Redesigning an antibody Fv against XisI

The target is the bacterial XisI protein: MDKLAKYRQLVKNILSEYTQYKPTCNDLEIQAIFDEQKEHYQVVTFGWEGEKYVHYCLIHIDLKSDKIWIQWNMTEQDIAEDLVRLGVPKKDIVIGFHPPILRQLTDYAVG

The starting Fv, numbered sequentially along each chain, is: VH: QVQLQESGAEVMKPGASVKISCKATGYTNRKLFIEWMKQRPGGGLEYIGEIWPYFGLPYYNEKFKGKATFTADTSSNTAYMQLSSLTSEDSAVYYCARRHGRGSYWGQGTTLTVSS VL: DIELTQSPATLSVTPGDSVSLSCRASQSVDMFLHWYQQKSHEPPRLLIKYADELLSGIPSRFSGSGSGTDFTLSINSVETEDFGMYFCGQRRFLRITFGGGTKLEIK

All structures and binding changes here come from computational prediction, and none was measured in the lab.

The first design, heavy Y54F with light F32E/L94P, ranks far worse than the start. The model cannot place it reliably, so we have only the old contacts to go on. Heavy Y54 hydrogen-bonds to target Y56, light F32 lies against target D82, R85 and L86, and the backbone of light L94 hydrogen-bonds to target E17. Glutamate could repel D82 and proline has no amide hydrogen to donate, but the swaps cannot be judged separately.

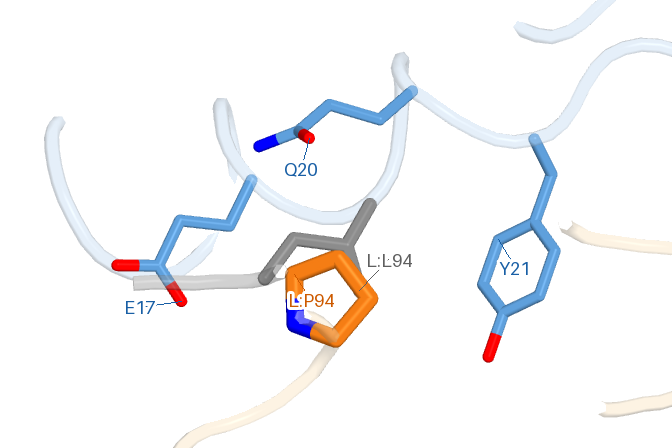
Light L94P near target E17, Q20 and Y21, with the old side chain gray, the new one orange and target residues blue. Throughout, dashed lines are the polar contacts of just the one model drawn; a bond that most other predictions lack is treated as absent in the text.

Light F32W on its own ranks worse. This CDR-L1 position faces a target helix, where tryptophan keeps D82 and L86 but loses R85. Target R85 also gives up its salt bridge to light D52 and its hydrogen bond to the light Y50 backbone. The larger ring probably disturbs the arrangement around that arginine.

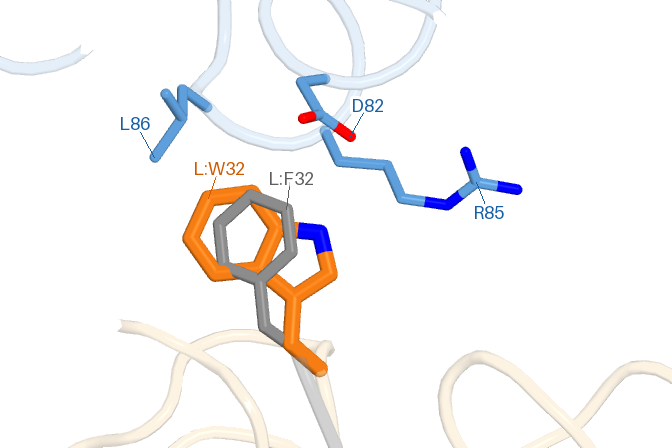
Light F32W beside target D82, R85 and L86.

Tyrosine at the same position, light F32Y, is predicted to impair binding. It adds hydrogen bonds to target D82, but no longer rests against L86, while light Y50 and heavy R102 each lose an interaction with D82. The new bonds seem to come at the neighbors' expense, and the start remains the running best.

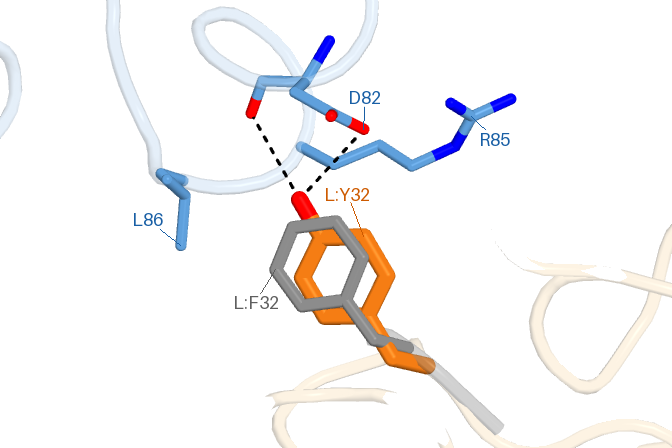
Light F32Y with target D82, R85 and L86.

Heavy L32Y ranks worse too. Leucine and tyrosine alike only graze target E76 from CDR-H1, so the changes lie elsewhere. Heavy R98 gains a salt bridge to E76, while heavy K31 loses its hydrogen bond to the target N73 backbone and heavy L57 leaves target I30. Any effect of the ring is probably indirect.

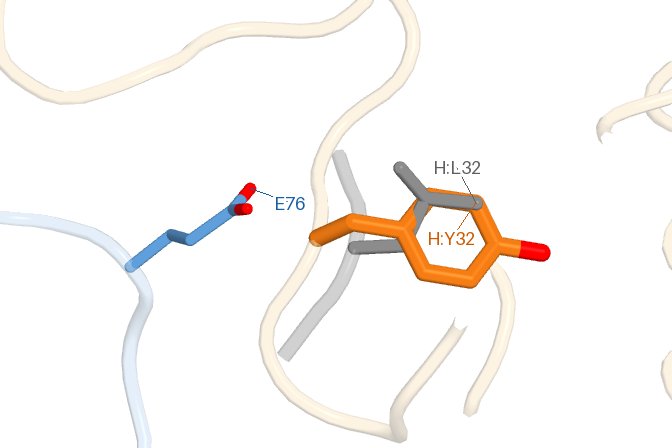
Heavy L32Y next to target E76.

Combining heavy L32M/R99S with light F32W is predicted to diminish binding sharply. No dependable docked structure emerges. Serine cannot reach as far as heavy R99, which hydrogen-bonded to target Y21, and light F32W has already ranked worse alone, but how much each swap contributes is unknown.

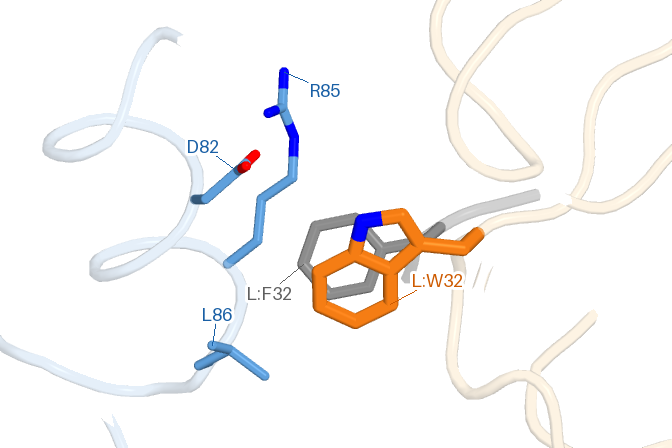
Light F32W and target D82, R85 and L86.

Heavy W52M with light M31L ranks better and becomes the running best. In CDR-H2, tryptophan sat against target L58 and T75; methionine keeps T75 and reaches Y18. Backbone hydrogen bonds form from heavy K31 to target E76 and from heavy G56 to target T24, although K31 releases N73. Light L31 meets target R85 just as methionine did. A flexible side chain at heavy 52 may let the loops settle closer, though neither swap is tested alone.

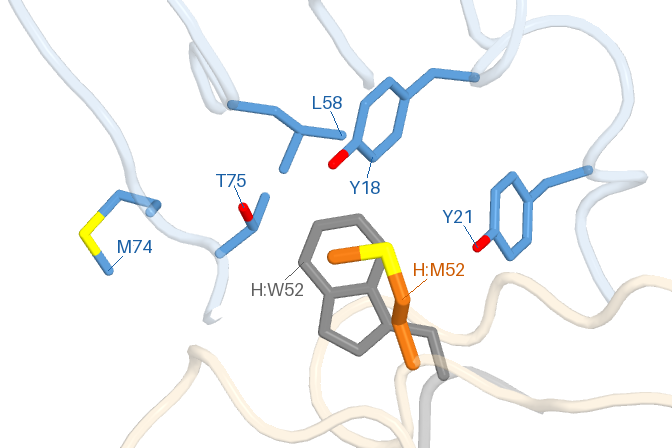
Heavy W52M among target Y18, Y21, L58, M74 and T75.

Against this new running best, heavy L57I with light E53R ranks far worse. Isoleucine keeps target Y21 but trades P23 and I30 for T45, and heavy M52 slips off target T75. In CDR-L2, the charge reversal replaces a salt bridge to target R85 with one to E81, and leaves arginine beside arginine. Either the changed packing or the repulsion from R85 could be responsible.

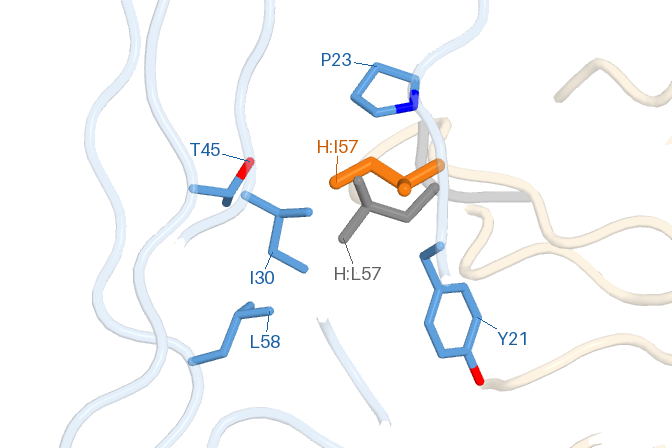
Heavy L57I amid target Y21, P23, I30, T45 and L58.

Predicted binding falls with heavy R30F and light L94R. Heavy R30 hydrogen-bonded to target Y56 and leaned on M74, whereas phenylalanine finds no lasting partner. Light R94, in CDR-L3, gains a salt bridge to target E17 and a hydrogen bond to Y21, but loses the backbone bond to E17 and the contact with Q20. Heavy R102 also parts from target D82. The attractive new charge pair does not rescue the combination.

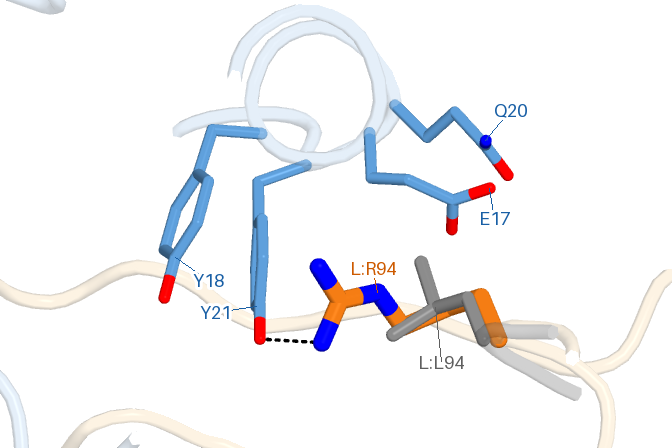
Light L94R facing target E17, Y18, Q20 and Y21.

Heavy P58V leaves the ranking about where it was, so proline stays. Valine preserves the backbone-to-backbone hydrogen bond with target K22 and still touches K22 and T24, though it drops P23. This suggests that the main chain does much of the work here and the proline ring is dispensable.

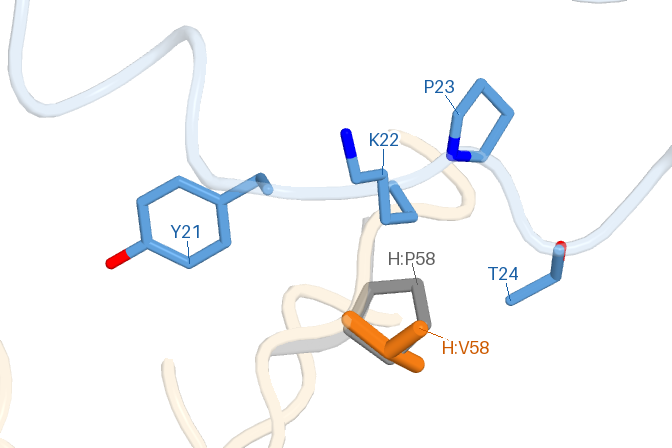
Heavy P58V along target Y21, K22, P23 and T24.

The design with heavy L32V/G56S/L57I ranks worse. Heavy V32 makes firmer contact with target E76, but serine loses the hydrogen bonds that the glycine backbone made to target T24. Isoleucine again exchanges target I30 for T45, and heavy M52 again leaves T75. That recurring pattern hints that branching near the backbone fits poorly at heavy 57, without isolating it.

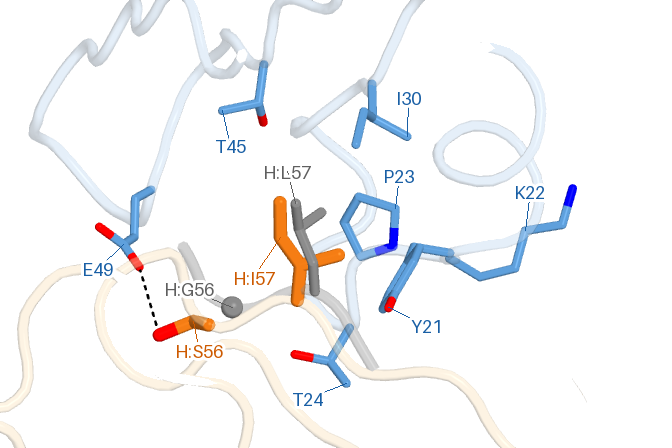
Heavy L57I and G56S near target Y21, K22, P23, T24, I30, T45 and E49.

Heavy G56R makes little difference to predicted binding and is not kept. Arginine also forfeits the bonds to target T24, but it reaches E49 on a target strand and forms a salt bridge. Heavy R102 meanwhile switches from target D82 to E81. Gains and losses apparently cancel, so glycine is not the only workable residue here.

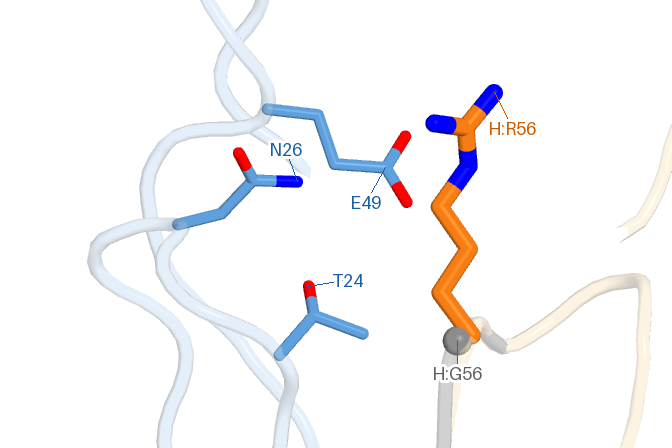
Heavy G56R with target T24, N26 and E49.

Heavy H100R, in CDR-H3, is predicted to improve binding and is carried forward. Histidine had no persistent contact with the target, and arginine only brushes E76, while heavy R30 loses its contact with target M74. A positive charge near that glutamate may help, but the contacts do not really explain the gain.

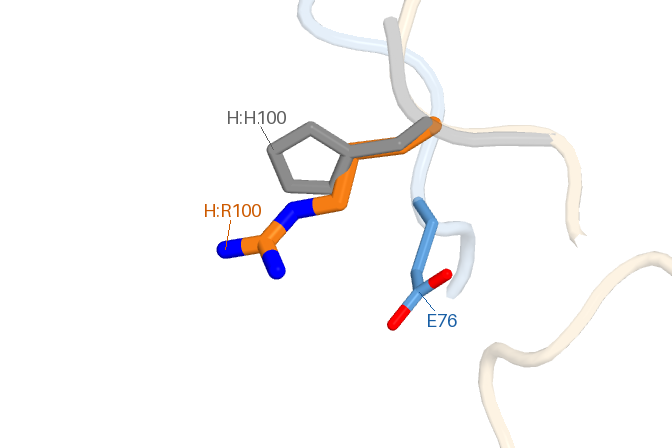
Heavy H100R near target E76.

Next, heavy L57N/R100K with light Y50P ranks far worse, and the model finds no trustworthy binding arrangement. Heavy L57 had covered the largely nonpolar patch of target Y21, P23 and I30, a poor setting for asparagine. Proline removes the light Y50 ring from target R85 and may distort CDR-L2. Lysine at least keeps the charge at heavy 100, but no single swap can be blamed.

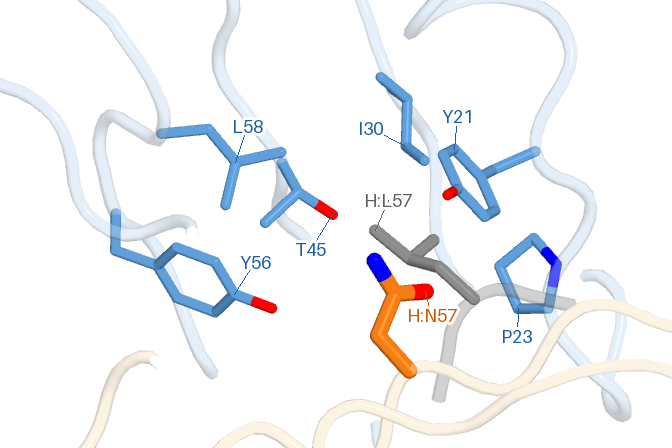
Heavy L57N beside target Y21, P23, I30, T45, Y56 and L58.

Light R92Q alone is predicted to impair binding severely. The arginine in CDR-L3 only skims target E17 and L86, and glutamine is just as marginal, near D82 and L86. Elsewhere, heavy F33 loses contact with target Y18, heavy R102 with D82, and light L31 with R85. The direct contacts cannot account for so large a drop; arginine may support the loops or complement the nearby acidic residues.

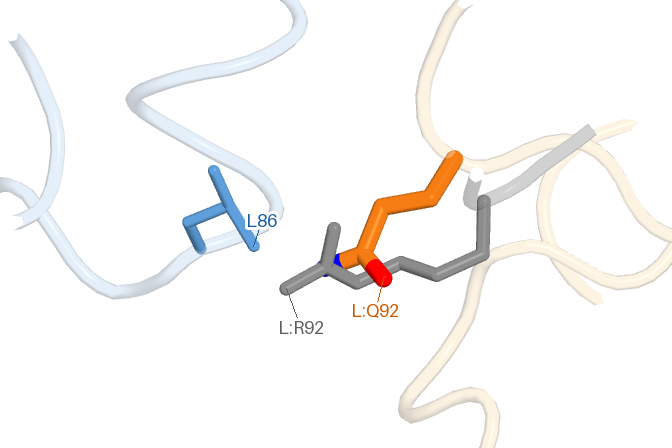
Light R92Q next to target L86.

Heavy Y54F/R99N with light D30I is predicted to boost binding, and this design takes over as the running best. Heavy Y54 had by now lost steady contact, and phenylalanine settles against target Y56. Heavy N99 gives up the arginine's faint contacts, while its neighbor R100 gains a hydrogen bond to target Y21. Light I30 sits loosely by target R85 and L86, and heavy R102 loses its salt bridge to D82. Better ring packing and a repositioned R100 are plausible causes, but the credit belongs to the set. Y54F was also in the first design, so that result was no verdict on the swap itself.

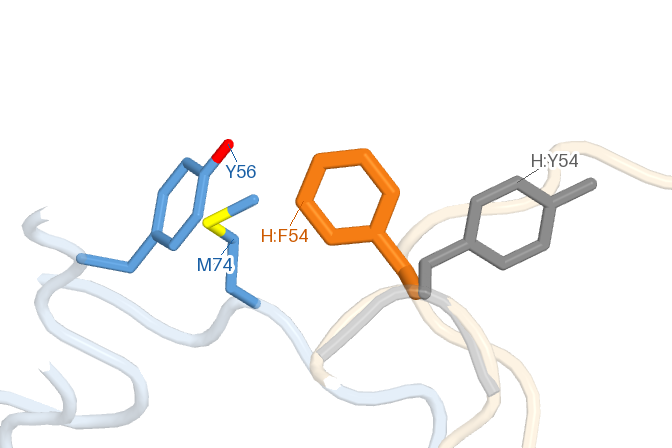
Heavy Y54F by target Y56 and M74.

With heavy F54W the ranking is essentially unchanged, and phenylalanine is retained. Tryptophan lies against target Y56 in the same way, and nothing else changes notably. There seems to be room for a larger ring, but no reward for it.

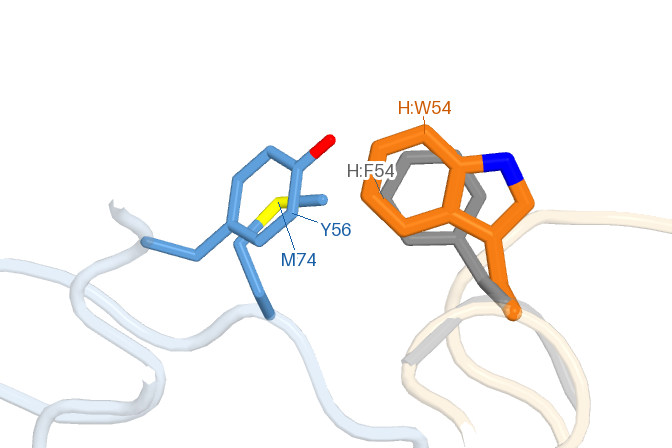
Heavy F54W by target Y56 and M74.

Heavy Y59D with light L94Q ranks far worse. The two positions converge on target Q20 and Y21, where a helix gives way to a loop. Aspartate keeps Y21 but loses Q20; glutamine touches both, and E17, but lacks the backbone hydrogen bond to E17. Replacing a ring and a leucine with polar groups probably leaves Y21 less well covered.

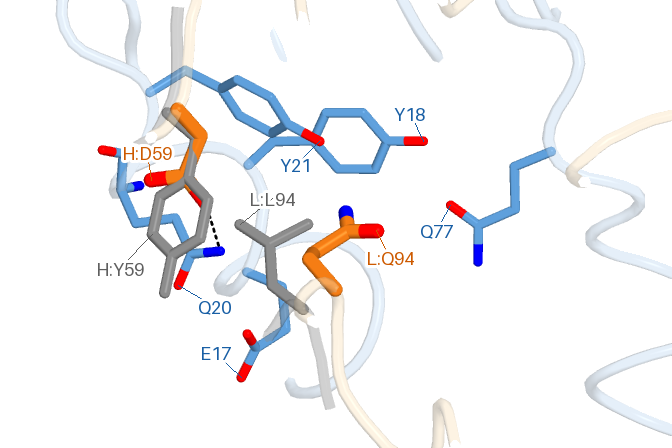
Light L94Q and heavy Y59D around target E17, Y18, Q20, Y21 and Q77.

Heavy F54M/G101P is predicted to diminish binding greatly. Methionine leaves target Y56 for M74, and proline loses the glycine's slight contact with target E76. Heavy K31 also loses its backbone bond to E76, heavy F33 leaves target Y18, and heavy M52 leaves T75. Proline may reshape CDR-H3 and unsettle its neighbors, though the missing ring could matter too.

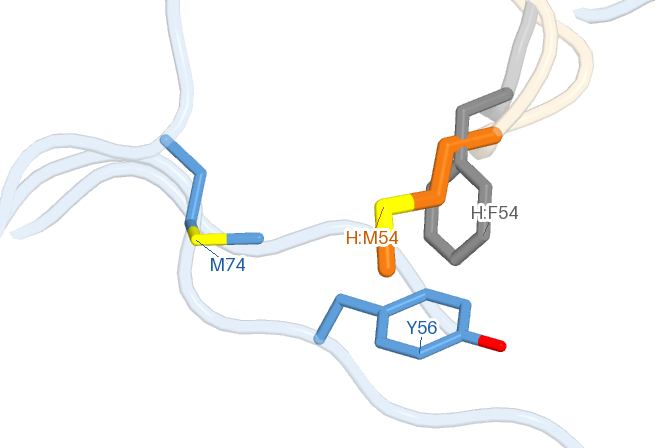
Heavy F54M near target Y56 and M74.

The best design overall carries heavy W52M/Y54F/R99N/H100R and light D30I/M31L. It ranks far better than the start, and its interface is predicted with confidence: VH: QVQLQESGAEVMKPGASVKISCKATGYTNRKLFIEWMKQRPGGGLEYIGEIMPFFGLPYYNEKFKGKATFTADTSSNTAYMQLSSLTSEDSAVYYCARNRGRGSYWGQGTTLTVSS VL: DIELTQSPATLSVTPGDSVSLSCRASQSVILFLHWYQQKSHEPPRLLIKYADELLSGIPSRFSGSGSGTDFTLSINSVETEDFGMYFCGQRRFLRITFGGGTKLEIK

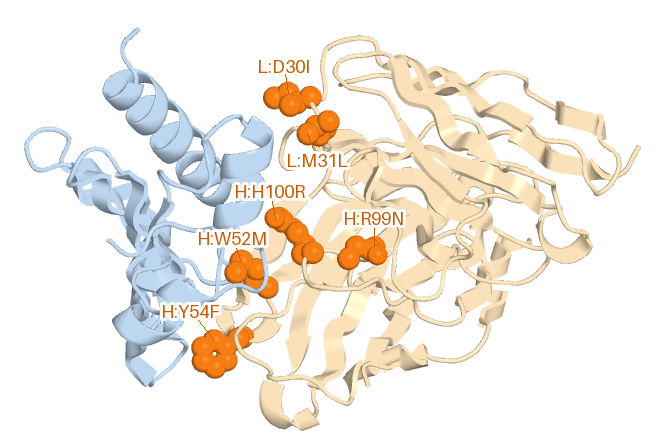
The final complex, with the target pale blue, the binder pale orange and side chains that differ from the start as orange spheres.

The predictions favor a binder that surrounds target Y21 and the neighboring Y18, Q20, P23 and I30 with nonpolar and aromatic side chains: heavy F33, M52, L57 and Y59, and light L94. Heavy E50 and R100 supply hydrogen bonds to Y21. Target Y56 suits phenylalanine or tryptophan at heavy 54, with heavy F55 also covering L58 and M74. Backbone bonds from heavy 31 to target E76, heavy 58 to K22 and light 94 to E17 are worth preserving, as is the salt bridge from heavy R98 to E76.

On the target helix bearing D82, R85 and L86, the predictions favor phenylalanine at light 32, with light L31 and Y50 against R85 and light E53 paired with its charge. Arginine is preferred at heavy 100 and light 92 for reasons the contacts only partly reveal. The swaps to avoid are larger rings at light 32, tyrosine at heavy 32 and glutamine at light 92. Polar replacements around Y21, isoleucine at heavy 57, a positive charge beside R85 and new loop prolines are also suspect, though they appear only in combinations. An added salt bridge or hydrogen bond is not enough by itself, and should be weighed against the contacts it displaces.